# Antibody variants against a Sphingomonas MmcQ/YjbR family DNA-binding protein

This site on the MmcQ/YjbR family DNA-binding protein from Sphingomonas poses a mixed chemical problem. Small hydrophobic patches lie among acidic side chains that are costly to remove from water, next to a glycine-rich tail that offers mostly backbone.

Target sequence: MTDVSPVLARVRAVALLLPDVEERTQDGHSFVVGDAAFVRVRDGENGAAVVQVLDDVHHWADVAIGADTDWTLVEDRIAHSWELAAPRDLLEAGGR

Starting antibody Fv: VH: QVQLVQSGAEVKKPGASVKVSCKASGYTFLLFRLHWVRQAPGQGLEWMGYIFPSTDSTSYHQNFKDRVTMTRDTSISTAYMELSRLRSDDTAVYYCARASQGKEALFALDIWGQGTTVTVSS VL: DIVMSQSPSSLSASVGDRVTITCKSSQSIFYERLNKNLLAWYQQKPGKSPKLLIYWASNRASGVPDRFSGSGSGTDFTLTISSLQPEDFATYYCQQSYKPPTFGQGTKLEIK

The predicted pose of the binder on its target:
Amino acid sequence: MTDVSPVLARVRAVALLLPDVEERTQDGHSFVVGDAAFVRVRDGENGAAVVQVLDDVHHWADVAIGADTDWTLVEDRIAHSWELAAPRDLLEAGGR
Amino acid sequence: QVQLVQSGAEVKKPGASVKVSCKASGYTFLLFRLHWVRQAPGQGLEWMGYIFPSTDSTSYHQNFKDRVTMTRDTSISTAYMELSRLRSDDTAVYYCARASQGKEALFALDIWGQGTTVTVSS
Amino acid sequence: DIVMSQSPSSLSASVGDRVTITCKSSQSIFYERLNKNLLAWYQQKPGKSPKLLIYWASNRASGVPDRFSGSGSGTDFTLTISSLQPEDFATYYCQQSYKPPTFGQGTKLEIK
């Protein structure tokens, strides 16, 4: 039985809307831009999904996920992490 | 249904400012760059800049960077373009347009607003 | 800015004709990460917003008739309409997105 986490499904839907993103599943569930991971989803304690993104000092930080999760905020954190990880030529394409 | 709906036509005098709105519906407003493109009467398309609503990051064409401000209100999925110190040659139709993303159509402008006519006359 | 030069500026043709419009960029717009040229074509009818026809130089956007095709690479690009229809009267623009977007000056297509 394949267990697809609802959290992973939502993260995937958001991450793949961003430019030049690929999903990697060889070493867990991560999303990369230009070979740099910017979002990863992993199993936490008690089997709850843990979402991690880059912070402003390029360290992995946990995003709180629960019954009252504001997914607009999670989407913002994912997009910010993408901008931190994206190669310069991708950021400059389309007008940056 | 994915669409961009812009505010109505404006008539301005030289030296004034104009603020055009662009309301998005039917897609994830936060995650797509929204571009502004203008077209003077009988002329071609001129790119002005974009905003990325999620991060509030902007990029402005050199010709406009001292006079344009692009903003958004994410609570109502609406972007704004404000152009100040208007001149008669700013008379144009102003369009907002969504940049496509993902693996298929990277950065093509796939959805356009209906346009807002701004007339600047003394 | 990358300058986009379209040719011709205008043309007239009859229904059924094959029409070719060219677009030349002042530098390569080939995006190596995707192995694609970041070139789009738009159709604009009088009084209407532009409509995306072609992205990545050769890919038709959804709902675009297959008589429209794009080709080219690097700096030289072509839009072809294989059998012109009356509804194809419009102005056509190329646009690059490799750097800050720029448009060609447009090609006005008039139907005889």

All structures and outcomes are computed rather than measured, with each effect taken from a comparison of a structure predictor's interface scores. Antibody residues are marked HC (heavy chain) or LC (light chain) and numbered sequentially along each chain; unmarked residues belong to the target. Each design is made from, and ranked against, the best so far, called the working design.

## The acidic residues and the glycine tail

Design 1 changes HC serine 54 to alanine and LC tyrosine 31 to phenylalanine. The serine, in CDR-H2, hydrogen-bonds to Asp76, and the tyrosine, in CDR-L1, rests on Asp89 and Leu90. The modelled interface improves greatly, and this becomes the working design. HC Ala54 only grazes Asp76 and Ala79, while LC Phe31 adds contact with Ala93. Shedding hydroxyls may make burial cheaper, although the two effects cannot be separated.

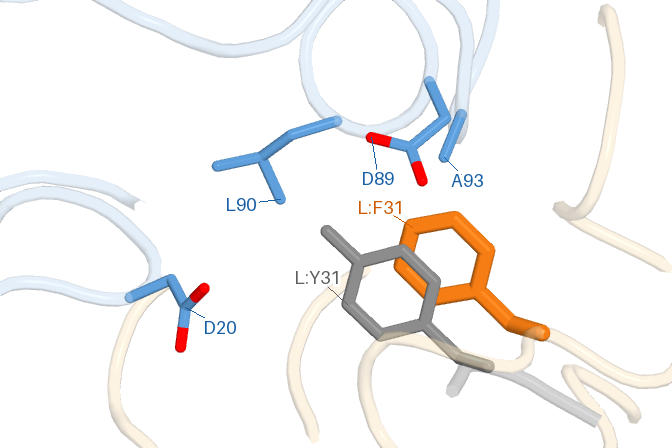
LC tyrosine 31 to phenylalanine near Asp89, Leu90 and Ala93, with the old side chain gray, the new one orange and target residues blue. These views use one predicted model apiece and draw its polar contacts as dashes; the text counts only contacts that most of the models share.

Design 2 takes HC histidine 35 to tyrosine in CDR-H1 and HC phenylalanine 107 to threonine in CDR-H3. The histidine just reaches Gly94, and the phenylalanine lies against Ala93. The pair is predicted to be about neutral and is not kept. Both new residues contact Gly94, and HC Tyr35 hydrogen-bonds to its backbone, perhaps offsetting packing lost at Ala93 and Gly95.

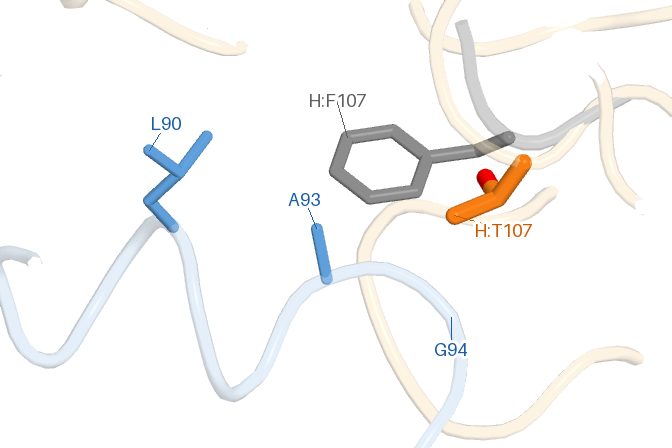
HC phenylalanine 107 to threonine, with Leu90, Ala93 and Gly94.

Design 3 returns LC phenylalanine 31 to tyrosine and changes LC lysine 99 to tyrosine. The phenylalanine covers Asp89, Leu90 and Ala93, while the CDR-L3 lysine skims Glu92, Gly94 and Gly95. Binding is predicted to be much weaker. LC Tyr31 retains only Leu90, and LC Tyr99 loses touch with Glu92. Reduced packing and the removal of a positive charge near an acid may both contribute.

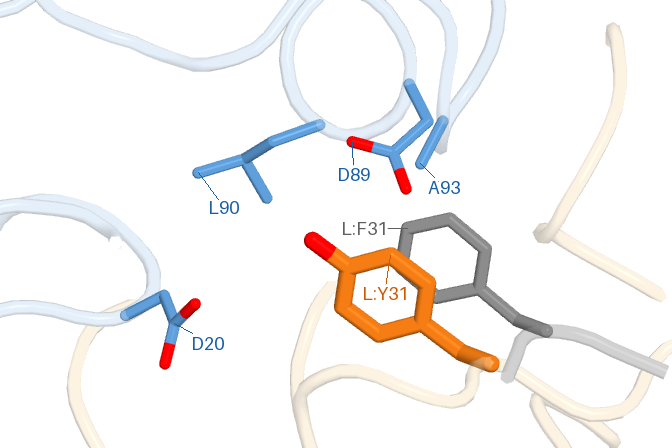
LC phenylalanine 31 to tyrosine, with Asp89, Leu90 and Ala93.

Design 4 combines HC glutamine 101 to isoleucine in CDR-H3 with LC proline 101 to tryptophan in CDR-L3, where the old residues meet Pro19 and Gly94, respectively. The modelled interface deteriorates sharply. Both contacts persist, but HC Arg33 trades its hydrogen bonds to the Leu91 and Ala93 backbone for bonding to Gly94, and LC Ser97 loses its backbone bond to Gly94. The bulky indole may displace the tail.

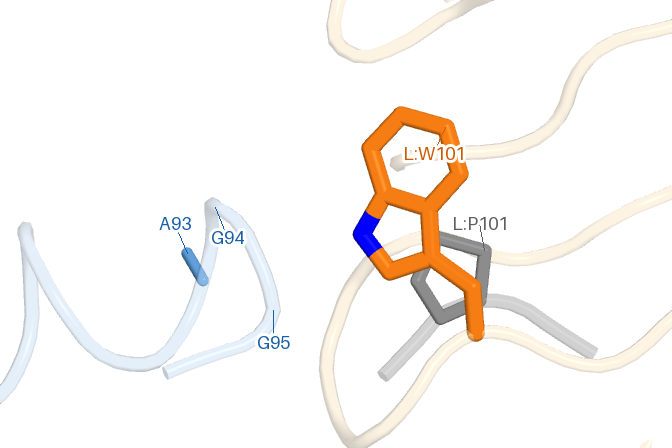
LC proline 101 to tryptophan, with Ala93, Gly94 and Gly95.

## Heavy-chain contacts with the helices and loops

Design 5 changes HC leucine 31 to phenylalanine and HC tyrosine 50 to phenylalanine. The CDR-H1 leucine sits on helical Val14 and Leu17, and the CDR-H2 tyrosine lies along Gly95 and Arg96. The result is inferior by the score. HC Phe31 additionally reaches Leu18, Glu75 and Ala79, and HC Phe50 keeps the same partners, so the contacts do not explain the decline.

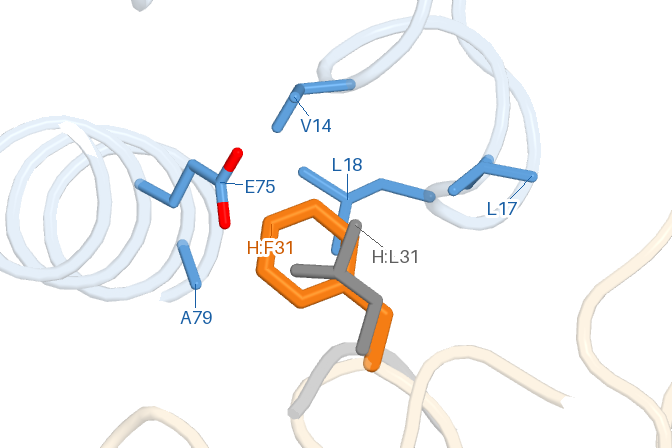
HC leucine 31 to phenylalanine, with Val14, Leu17, Leu18, Glu75 and Ala79.

In design 6, the replacements are HC glutamine 101 to tyrosine, at the Pro19 contact, and LC proline 100 to histidine, where CDR-L3 meets Gly95. By the model, this design is far less likely to bind. Both contacts survive and LC Lys99 gains a backbone bond to Gly95, but HC Phe52 no longer packs against Glu83, nor LC Arg33 against Leu90. The larger rings may shift how the antibody sits.

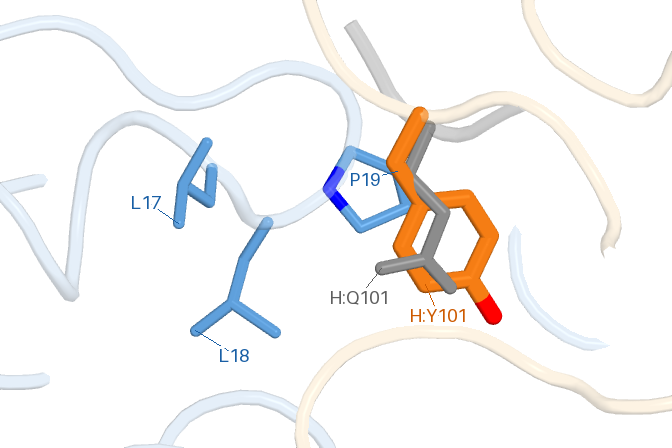
HC glutamine 101 to tyrosine, with Leu17, Leu18 and Pro19.

Design 7 converts HC arginine 33 to glutamate and HC glutamine 101 to glutamate. The CDR-H1 arginine hydrogen-bonds to the backbone of Leu91 and Ala93, and the glutamine rests on Pro19. Together they are predicted to be strongly deleterious. Both glutamates form salt bridges with Arg96, but the backbone bonds disappear. A carboxylate cannot donate hydrogen bonds to carbonyls, and the new ion pairs appear to be a poor substitute.

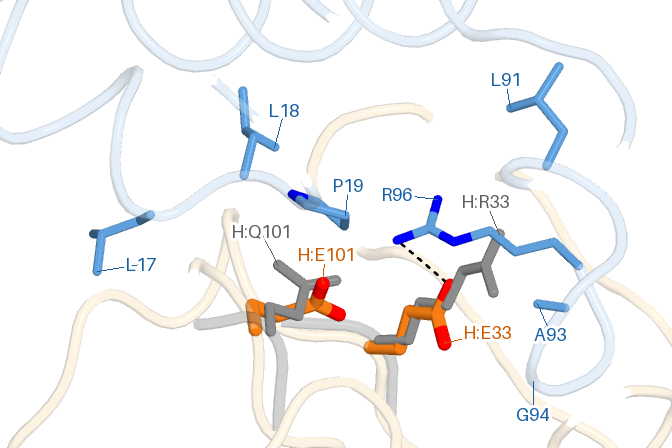
HC arginine 33 to glutamate and HC glutamine 101 to glutamate, with Pro19, Leu91, Ala93 and Arg96.

Design 8 alters CDR-H2, taking HC phenylalanine 52 to tyrosine and HC alanine 54 to serine. The ring lies on Ala79 and Glu83, and the alanine brushes Asp76 and Ala79. Predicted binding weakens markedly. HC Ser54 regains its bond to Asp76, but HC Tyr52 leaves Ala79, and HC Thr55 and HC Ser57 lose their bonds to Glu83. Accommodating the added hydroxyls may move the loop out of register with the helix.

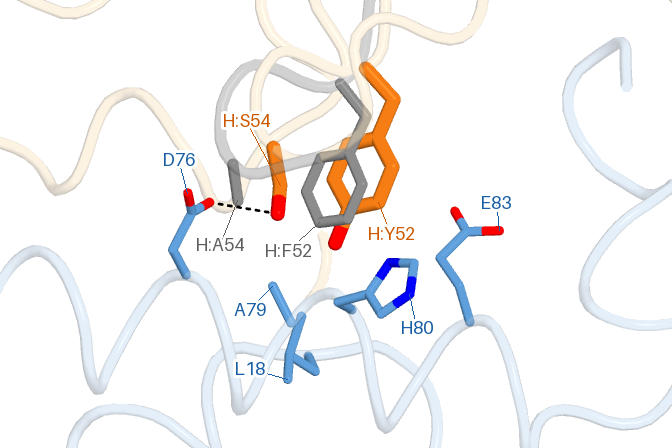
HC phenylalanine 52 to tyrosine and HC alanine 54 to serine, with Asp76, Ala79, His80 and Glu83.

## CDR-L1 and the surface around Leu90

Design 9 changes LC phenylalanine 31 to arginine and LC lysine 99 to leucine, replacing the ring over Asp89, Leu90 and Ala93 and a light contact with Glu92 and the glycines. It is far inferior by the score. The model finds no reliable placement for the antibody, so new contacts cannot be read, although losing the aromatic packing is a plausible cause.

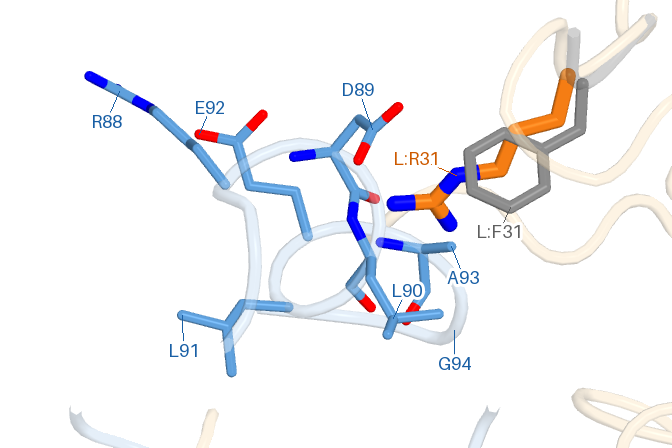
LC phenylalanine 31 to arginine, with the variant laid onto the earlier design's pose near Asp89, Leu90 and Ala93.

Design 10 pairs HC phenylalanine 52 to tyrosine with LC phenylalanine 31 to proline. The first ring contacts Ala79 and Glu83, and the second Asp89, Leu90 and Ala93. The model rates binding as much less likely. The pose is again too uncertain to interpret. Proline removes the aromatic surface and constrains the backbone, but either replacement could be responsible.

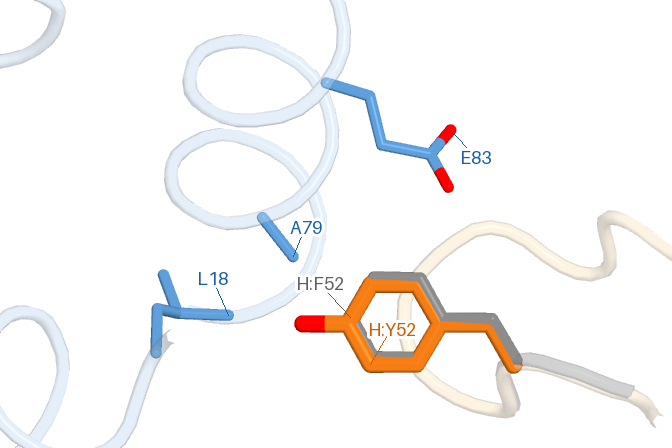
HC phenylalanine 52 to tyrosine, with the variant laid onto the earlier design's pose near Leu18, Ala79 and Glu83.

Design 11 takes HC leucine 31 to valine and LC arginine 33 to histidine. The leucine touches Val14 and Leu17, while the CDR-L1 arginine lies against Pro87 and Leu90 and forms a salt bridge with Asp89. The modelled interface deteriorates substantially. HC Val31 exchanges Val14 for Leu18, and LC His33 keeps Pro87 and hydrogen-bonds to Asp20. That bond, from a mostly uncharged ring, probably does not repay the lost salt bridge.

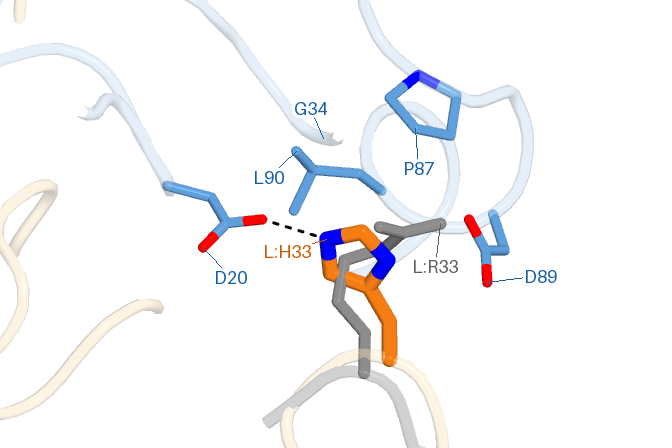
LC arginine 33 to histidine, with Asp20, Pro87, Asp89 and Leu90.

## The Asp76 helix and CDR-H3

Design 12 changes HC threonine 55 to glutamine and LC leucine 34 to glutamine. The CDR-H2 threonine contacts Ala79 and His80 and hydrogen-bonds to Glu83, while the CDR-L1 leucine grazes Asp20. This variant is predicted to bind more tightly and becomes the working design. HC Gln55 leaves Glu83 and bonds to Asp76 through both side chain and backbone, whereas LC Gln34 still only grazes Asp20. HC Gln101 also gains a bond to the Leu17 backbone. The new bonds, or a polar neighbour for Asp20, may account for the gain.

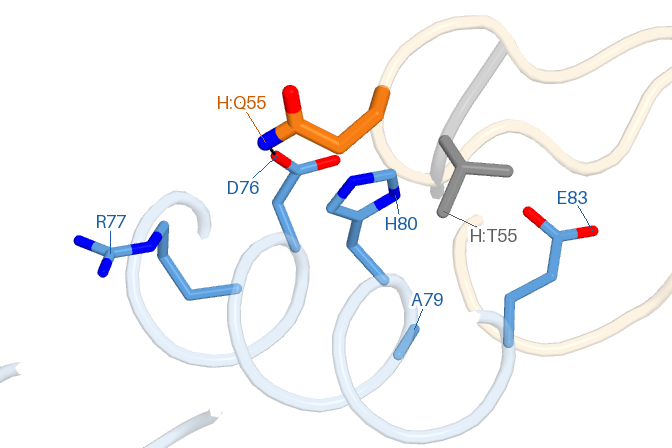
HC threonine 55 to glutamine, with Asp76, Ala79, His80 and Glu83.

Design 13 combines HC phenylalanine 107 to arginine with LC tyrosine 98 to methionine. The phenylalanine covers Leu90 and Ala93, and the CDR-L3 tyrosine skims Glu92 and Ala93. The combination is predicted to be highly deleterious. HC Arg107 finds no stable partner, LC Met98 stays peripheral, and a salt bridge between LC Lys99 and Glu92 is lost. A charged group probably suits this nonpolar patch poorly.

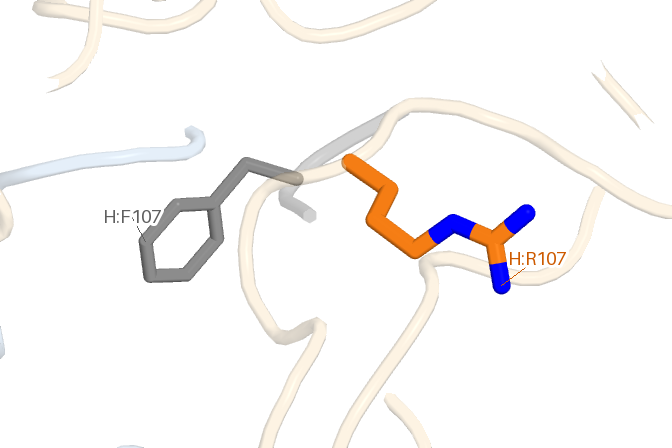
HC phenylalanine 107 to arginine, with the old binder laid onto the new pose and no target residue close enough to draw.

Design 14 takes HC leucine 30 to isoleucine in CDR-H1 and HC lysine 103 to leucine in CDR-H3. The old leucine rests on Thr72, Glu75 and Asp76, and the lysine brushes Leu16 and Asp20. By the score, the result is greatly inferior. HC Ile30 keeps only Glu75, and HC Leu103 has no lasting contact. Removing a positive charge near Asp20 may matter, but the contacts only partly explain so large an effect.

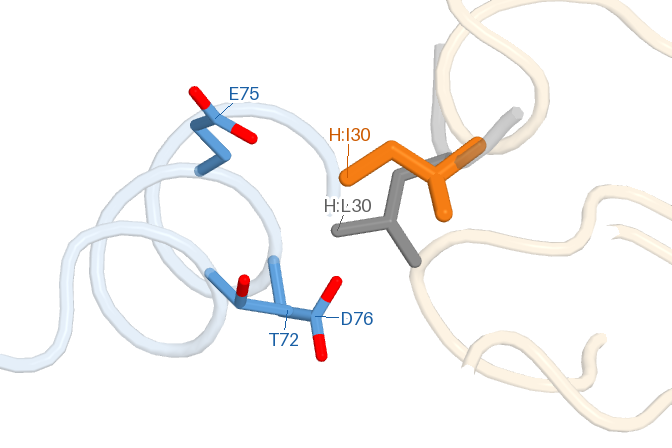
HC leucine 30 to isoleucine, with Thr72, Glu75 and Asp76.

Design 15 changes HC leucine 30 to serine and returns HC glutamine 55 to threonine. The leucine lies on Thr72, Glu75 and Asp76, while the glutamine bonds to Asp76 and touches His80. The modelled interface improves, and both replacements are kept. HC Ser30 now hydrogen-bonds to Asp76 and HC Thr55 to Glu83, which suggests an advantage in giving each acid its own hydroxyl partner.

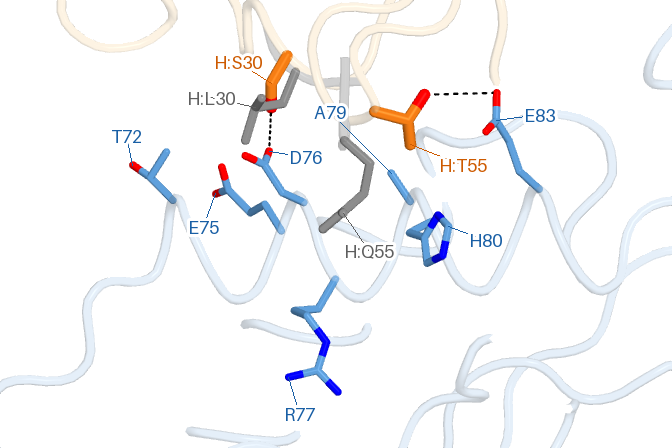
HC glutamine 55 to threonine and HC leucine 30 to serine, with Glu75, Asp76, His80 and Glu83.

## The assembled interface

Design 15 ranks highest in the series and is far superior to the start by the score, with a confidently predicted interface. It differs from the start by HC Ser30, HC Ala54, LC Phe31 and LC Gln34, the last of which now hydrogen-bonds to Asp20.

Final sequence: VH: QVQLVQSGAEVKKPGASVKVSCKASGYTFSLFRLHWVRQAPGQGLEWMGYIFPATDSTSYHQNFKDRVTMTRDTSISTAYMELSRLRSDDTAVYYCARASQGKEALFALDIWGQGTTVTVSS VL: DIVMSQSPSSLSASVGDRVTITCKSSQSIFFERQNKNLLAWYQQKPGKSPKLLIYWASNRASGVPDRFSGSGSGTDFTLTISSLQPEDFATYYCQQSYKPPTFGQGTKLEIK

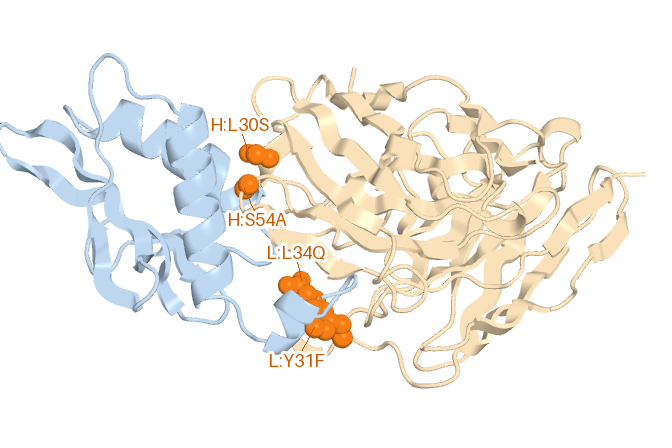
The whole final complex, with the target pale blue, the binder pale orange and side chains that differ from the start as orange spheres.

## What the target asks of a binder

Because the replacements come in pairs, preferences at single positions remain inferences. At the tail, the predictions favor HC Arg33 donating hydrogen bonds to the backbone, supported by HC Ser59 and LC Ser97, with compact LC Pro100 and LC Pro101 against the glycines. On the nonpolar patches they favor hydroxyl-free rings, with LC Phe31 over Leu90 and HC Phe52 over Ala79, and HC Leu31 against Val14 and Leu17. HC Phe107 covers Leu90 and Ala93, although threonine is tolerated there alongside HC Tyr35.

Around the acids, the favored partners are HC Ser30 for Asp76, HC Thr55 and HC Ser57 for Glu83, LC Gln34 for Asp20, and the positive LC Arg33 and LC Lys99 for Asp89 and Glu92. HC Gln101 adds a bond to the Leu17 backbone. Not every possible hydrogen bond is favored, since the leading designs carry alanine at HC 54.

The predictions disfavor designs that crowd the glycine tail, bring charge onto the Leu90 patch, add hydroxyls to the rings at LC 31 and HC 52, or give up the arginine at position 33 of either chain, even when new contacts appear in exchange.